Scientist: A glutamate interrupts a long hydrophobic stretch of helix in our target, Protein CEBPZOS, and a 93-residue minibinder lays two helices along it.

The target sequence is: MSRSMDPLAKKIFKGVLIAELMGVFGAYFLFNKMNTSQDFRHTMSKKFPFILEVYYKSIEHSGMYGIREQDQEKWLSSKN

The starting binder is: SEELARNIRQPENNYRETVAEKDRILAGIVRGYRAEGERTGKVKDYNQQIHFILRVAGILSVTLDIAYEALVESAIAEDAEEEAAEAAAEEHN

Predicted starting complex, target first:
């Protein structure tokens, strides 16, 4: 009889695993883009601020300080 | 009940296998990035990307935990419905 959860659970976990790995793949490209483009970081601050926050935390963990403050200063002072 | 324990154990085993597979894949990615950093001399740059990727992977891991919890909750709810139906059937004694 088909009340077993095992086949469904396997499909669900495999699908989530694939989705998580696709997210990791996307994170690779997002990091590279944020790391090379201040304009892209500005766009991210408006659309996906949580992701930009994770970026800042990651570079600050490695000892690269000042980028967050430089971005904020520039974006505020560059308004027209 | 034995059926409930079995229905919880199977998703738990599948969850553990999936976590182990994910951890193996992530460890391989990290090892590759560290090796590339040593090869190119850009160790700091690759460490930053490793930290970002691991933070993102940690956030995403909650989705696997939610799936596991939902499957266990479904098994518990189904068993409770069966127990209630059995109790109702016996109440006319």
């Amino acid at each position: 009889m088909s009340r077993s959860m095992d086949p469904l659970a396997k499909k669900i976990f495999k699908g989530v695993l694939i989705a998580e790995l696709m997210g990791v793949f996307g994170a690779y490209f997002l990091f590279n883009k944020m790391n090379t483009s201040q304009d892209f970081r500005h766009t991210m601050s408006k659309k996906f601020p949580f992701i930009l926050e994770v970026y800042y935390k990651s570079i600050e963990h490695s000892g690269m300080y000042g980028i967050r403050e430089q971005d904020q200063e520039k974006w505020l002072s560059s308004k027209n | 009940s034995e059926e409930l324990a079995r229905n919880i154990r199977q998703p738990e085993n599948n969850y553990r296998e999936t976590v182990a597979e994910k951890d193996r894949i992530l460890a391989g990615i990290v090892r590759g990035y560290r090796a590339e950093g040593e090869r190119t001399g850009k160790v700091k740059d690759y460490n930053q990307q490793i930290h970002f990727i691991l933070r993102v992977a940690g956030i995403l891991s909650v989705t696997l935990d939610i799936a596991y919890e939902a499957l266990v909750e479904s098994a518990i709810a189904e068993d409770a419905e069966e127990e209630a139906a059995e109790a109702a059937a016996e109440e006319h004694n």

What kind of evidence do we have?

Colleague: Every structure and binding effect here is computed, with no binder made or assayed. Each round mutates the parent sequence, meaning the best binder so far, and is compared with it.

Scientist: The first round pairs S61Y with L71F. S61 grazes that glutamate, target E20, while L71 rests on target A9 and F13. What happens?

Colleague: The variant is predicted to bind much more weakly, with no reliable placement on the target. Either larger ring may crowd the interface, but their effects can't be separated.

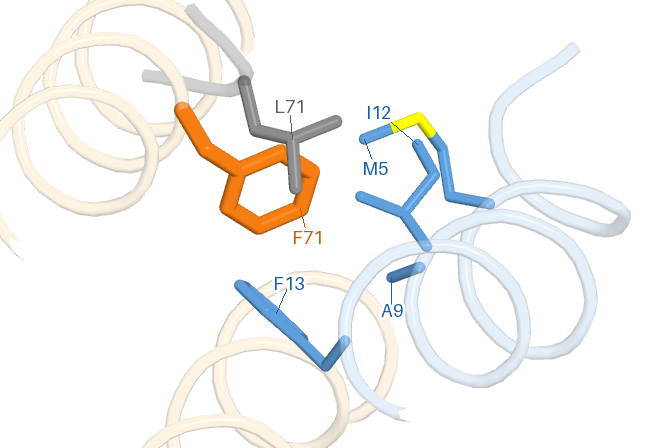
L71F is shown near target A9, I12 and F13, with the old side chain gray, the new one orange and target residues blue. The close-ups each come from a single predicted structure, whose polar contacts are dashed; the discussion ignores those that don't recur across predictions.

Scientist: What about Q48A? That glutamine, on the binder's second helix, touches target F31, I59 and S62.

Colleague: It is predicted to bind more tightly and becomes the parent sequence. Alanine keeps target F31 and I59, while binder K44 and H51 gain hydrogen bonds to target S62 and S58, respectively. Binder R55 loses target K57. A small nonpolar residue probably lets this stretch settle closer.

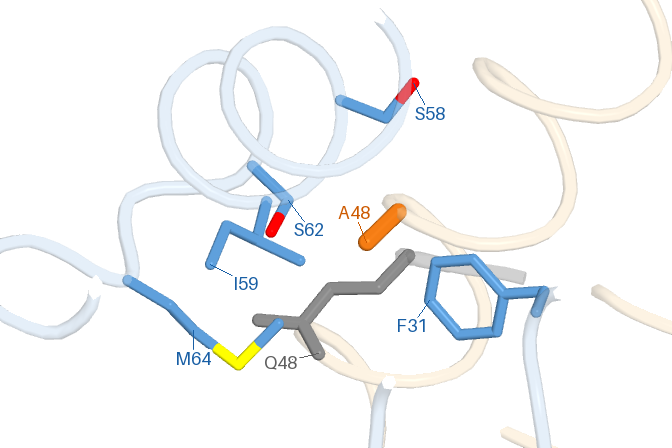
Q48A is shown with target F31, S58, I59 and S62.

Scientist: Next come K44L and I59D. K44 contacts target S62 and M64, and the binder's I59 lies against target F50.

Colleague: Predicted binding is much weaker, and no dependable complex emerges. A carboxylate beside a phenyl ring is a plausible cost, though the pairing leaves the cause open.

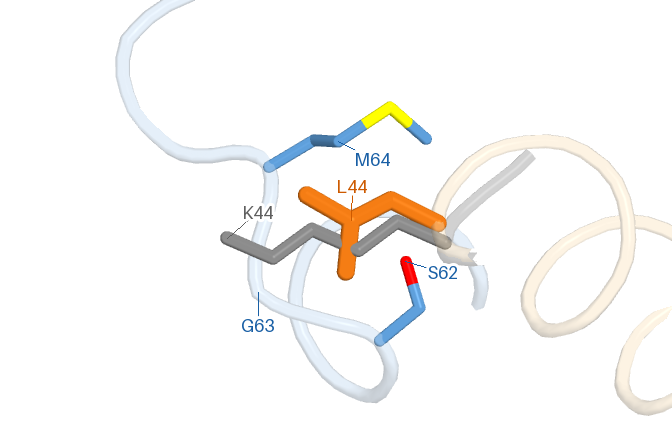
K44L appears beside target S62, G63 and M64.

Scientist: And F52I? The ring sits among target A27, F31, M34, I51, V54, Y55 and S58.

Colleague: This variant is predicted to bind much more weakly, and its position on the target is uncertain. Isoleucine is hydrophobic too, but is probably too short and branched to fill that broad pocket.

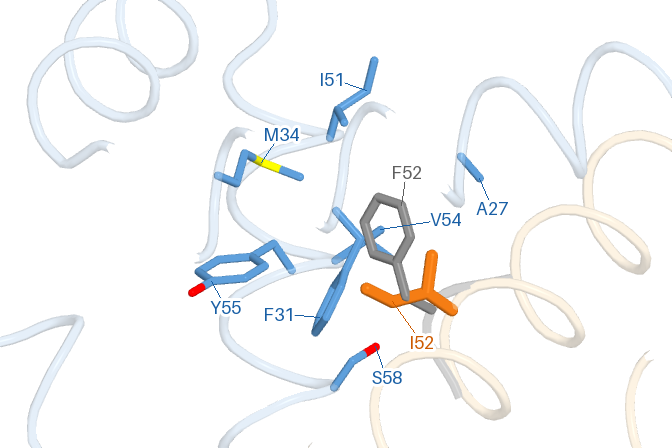
F52I is shown among target F31, M34, V54 and Y55.

Scientist: How do Y15W and S61H fare? Y15, on the first helix, leans on target F13, and S61 skims target E20.

Colleague: Together they are predicted to bind much more weakly. Tryptophan reaches target F13 and V16, and histidine hydrogen-bonds to target E20, but binder E21, K22 and I25 lose their packing against target L17 and L21. The added bulk may displace the first helix, outweighing the local gains.

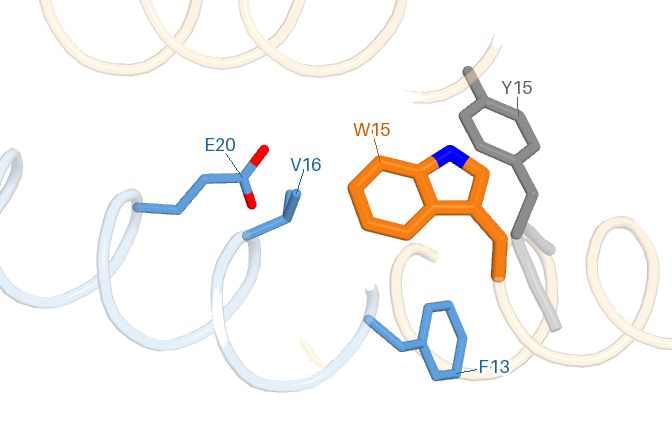
Y15W is drawn with target F13, V16 and E20.

Scientist: Then L64Y with D79Y. L64 touches target F13 and V16, and its backbone hydrogen-bonds to target E20. D79 has no lasting partner on the target.

Colleague: The prediction is much weaker binding. Y64 keeps both hydrophobic partners and Y79 stays unengaged, but binder positions 63 and 64 lose their hydrogen bonds to target E20. Contacts with target V24 and F50 also go, suggesting that tyrosine is too large at 64, though it isn't tried alone.

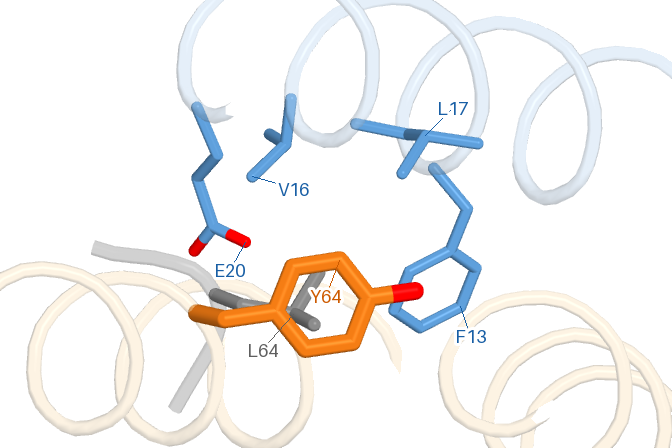
L64Y is shown against target F13, V16, L17 and E20.

Scientist: What does L60G do? The leucine lies over target E20 and G23.

Colleague: It is predicted to bind much more weakly. Glycine hardly reaches target E20, binder T63 loses its hydrogen bond there, and binder L26 and I59 lose their packing. Target G23 has no side chain, so leucine probably fills a hollow that glycine leaves empty.

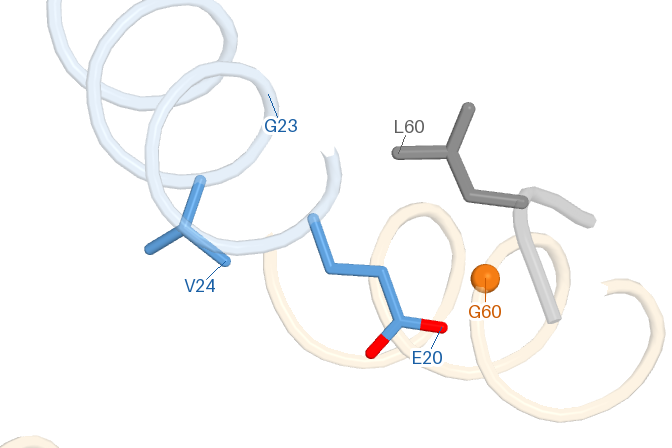
L60G appears opposite target E20, G23 and V24.

Scientist: Now E21N and Y68L. Binder E21 forms a salt bridge with target K14 and touches target L17, while Y68 meets target F13.

Colleague: The pair is expected to bind much more weakly, and no trustworthy bound arrangement results. Losing the charge pair, the aromatic contact or both could be responsible.

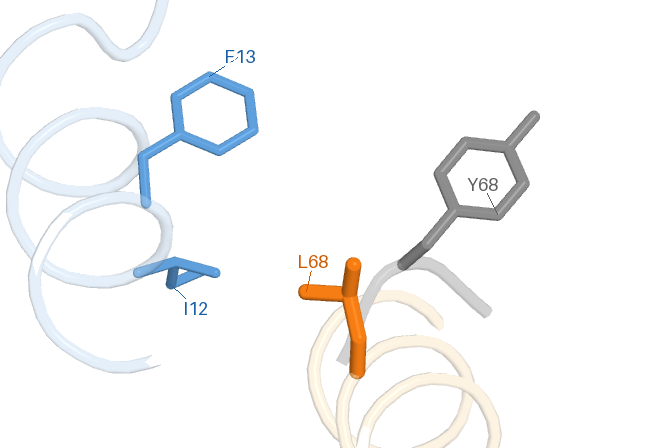
Y68L is drawn beside target I12 and F13.

Scientist: Back at the leucine covering target E20 and G23, what about L60F?

Colleague: That is predicted to bind more weakly. The ring touches the same residues, but the backbone of binder L64 loses its hydrogen bond to target E20. Perhaps the ring holds the helices a little apart.

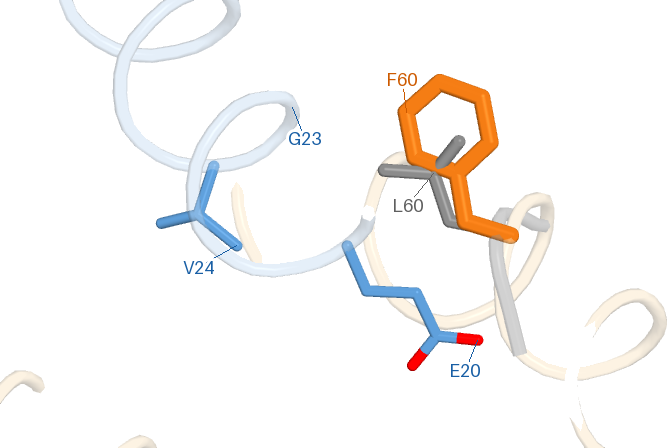
L60F is shown with target E20, G23 and V24.

Scientist: And L60W, replacing the same leucine over the same two residues?

Colleague: Modelled binding is much weaker. Tryptophan retains both contacts, and some packing appears elsewhere, yet that backbone hydrogen bond is lost again. Taken with glycine and phenylalanine, this suggests a shallow site sized for leucine.

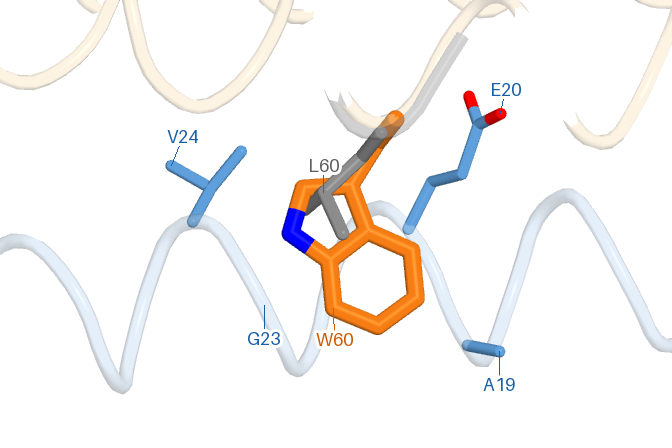
L60W is shown near target A19, E20, G23 and V24.

Scientist: What of K44A? The lysine touches target M64, and its backbone hydrogen-bonds to target S62.

Colleague: Predicted binding is about the same, so the parent sequence keeps lysine. Alanine gives up target M64 but preserves the hydrogen bond, which needs no particular side chain. Lysine's long arm seems to add little.

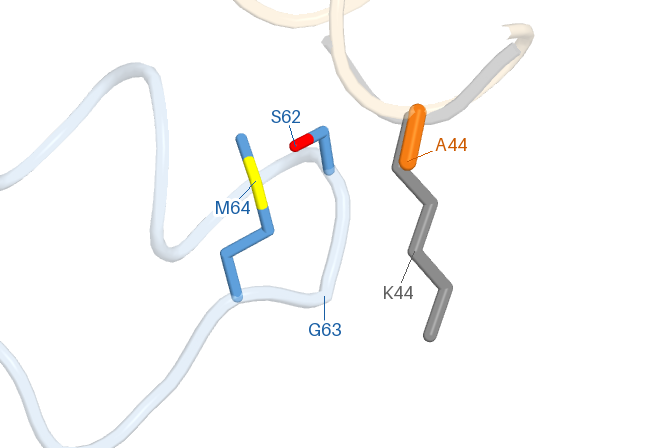
K44A is drawn with target S62, G63 and M64.

Scientist: Y15M replaces the tyrosine resting on target F13. How does it compare?

Colleague: It is predicted to bind more weakly. Methionine still reaches target F13, while binder L64 loses its backbone bond to target E20. A flexible chain may support the target's ring less well than tyrosine's flat face.

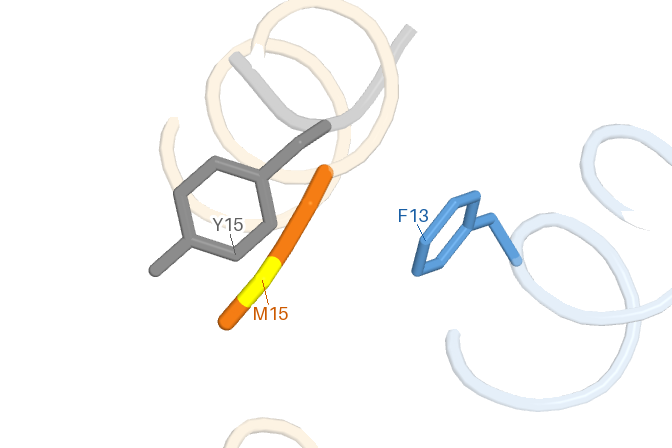
Y15M appears next to target F13.

Scientist: How about T18S, where the threonine touches target F13 and L17?

Colleague: The variant is predicted to bind much more weakly. Serine keeps target F13 but loses L17, and binder L64 picks up packing against target E20. Only a methyl group is removed, so it likely fills an important gap between two hydrophobic side chains.

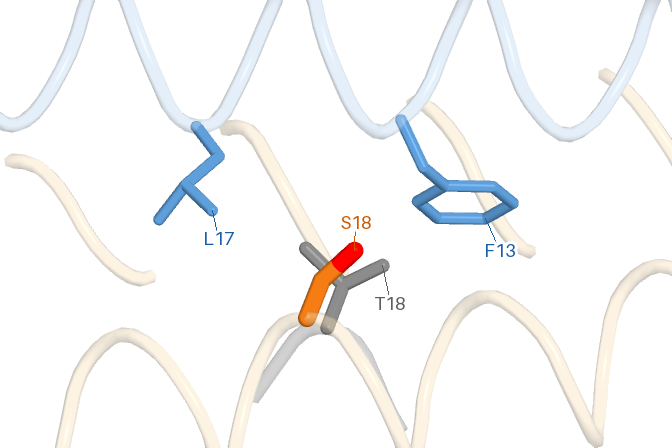
T18S is shown with target F13 and L17.

Scientist: Suppose K44A comes with L64R. K44 contacts target S62 and M64, and binder L64 contacts target F13, V16 and E20.

Colleague: That combination is predicted to bind much more weakly. A44 keeps its backbone bond. Arginine forms a salt bridge with target E20 but leaves F13, and the first helix loses contacts with target F13, L17 and L21. Since K44A alone is neutral, arginine is the likely cause, its charge pair apparently failing to repay the lost packing.

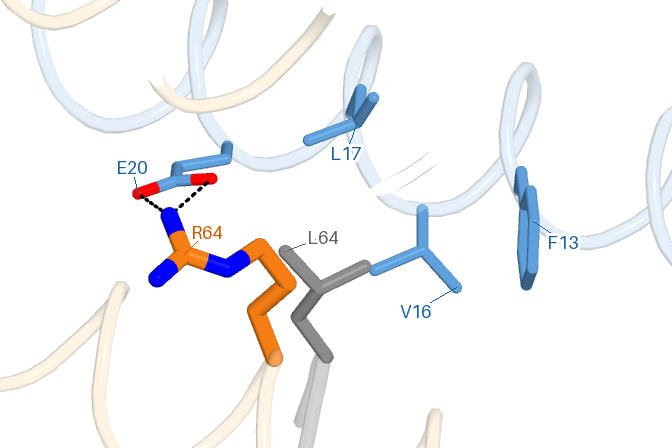
L64R is drawn among target F13, V16, L17 and E20.

Scientist: What does A75Y do, at a position with no consistent target contact?

Colleague: Computed binding is essentially unchanged, and the mutation isn't kept. Tyrosine reaches target M5 while binder L71 loses target I12, so one contact may simply offset the other.

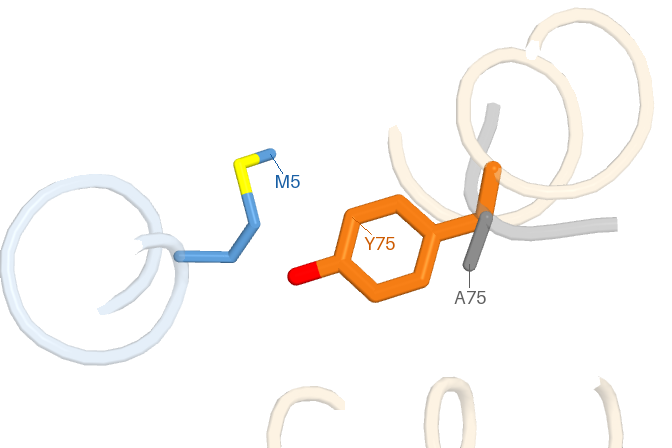
A75Y appears beside target M5.

Scientist: And E78D? That glutamate only brushes target M5.

Colleague: It is predicted to bind about as tightly, and the parent sequence stands. Aspartate makes the same glancing contact. Shortening a peripheral side chain while keeping its charge probably disturbs little.

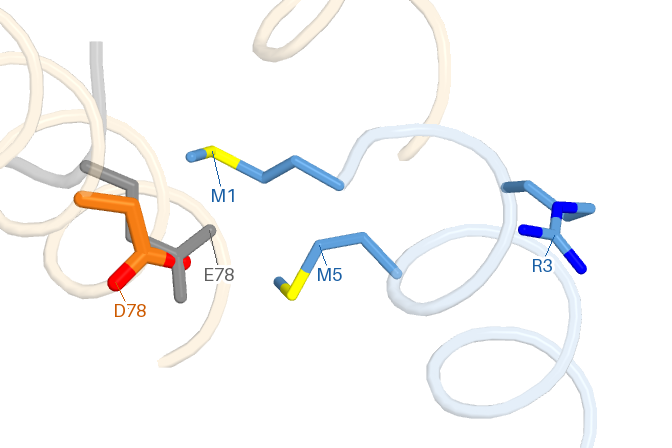
E78D is shown near target M1, R3 and M5.

Scientist: Next are P11I and D45L. P11 lightly touches target F13, and D45 sits at the fringe of target F31, N35 and M64.

Colleague: This variant is predicted to bind much more tightly and becomes the parent sequence. Isoleucine nestles against target M5 and F13, and leucine against target F31. Binder N7 also reaches target M5, and binder Q10 hydrogen-bonds to target S4 and the backbone of D6. Both new residues suit hydrophobic neighbours, and replacing proline may steady the first helix, but neither mutation can take the credit alone.

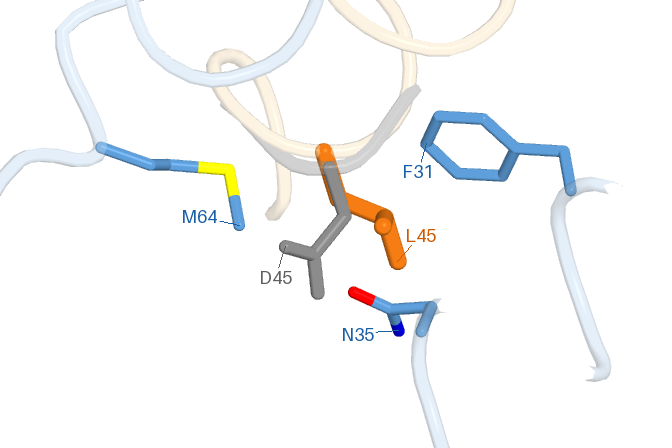
D45L is drawn with target F31, N35 and M64.

Scientist: What about I53L, where the isoleucine touches target Y28?

Colleague: Predicted binding stays about level, so isoleucine remains. Leucine touches target V24 and A27 as well as Y28, and those extra contacts don't explain the unchanged outcome.

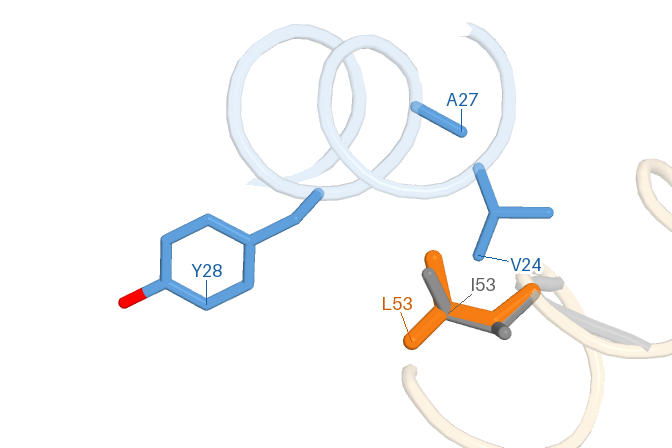
I53L appears with target V24, A27 and Y28.

Scientist: Which design ranks highest overall?

Colleague: The one carrying P11I, D45L and Q48A, which is predicted to bind much more tightly than the start.

Its sequence is: SEELARNIRQIENNYRETVAEKDRILAGIVRGYRAEGERTGKVKLYNAQIHFILRVAGILSVTLDIAYEALVESAIAEDAEEEAAEAAAEEHN

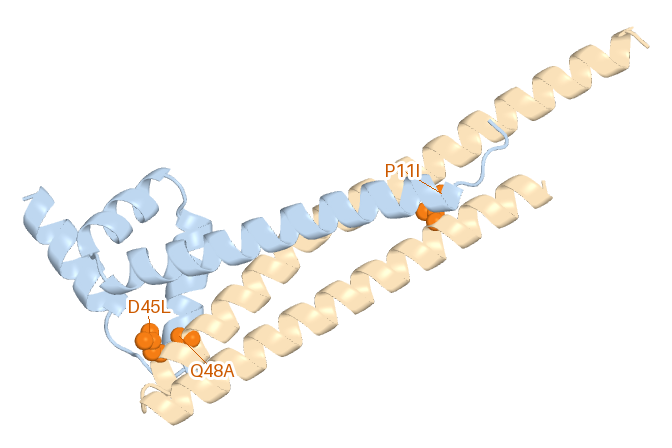
The whole final complex is shown with the target pale blue, the binder pale orange and the side chains from P11I, D45L and Q48A as orange spheres.

Scientist: So what does this target want from a binder?

Colleague: The predictions favor closely fitted hydrophobic side chains along both binder helices. Target F13 is surrounded by binder I11, Y15, T18, L64, Y68 and L71, with tyrosine preferred at 15 and threonine at 18. Around target F31, they favor phenylalanine at binder position 52, a small alanine at 48 and leucine at 45, the last judged only alongside isoleucine at 11.

Between those patches, binder L60 covers target G23, while target E20 takes a salt bridge from binder K22 and hydrogen bonds from binder T63 and the L64 backbone. Binder positions 44, 53, 75 and 78 tolerate the single mutations tried. The predictions argue against shrinking 18, 52 or 60 and against rings at 60. Paired mutations also caution against bulk or charge at 64 and, less certainly, charge at 59 or bulk at 61 and 71. A new hydrogen bond or salt bridge is not favored when the surrounding packing is lost with it.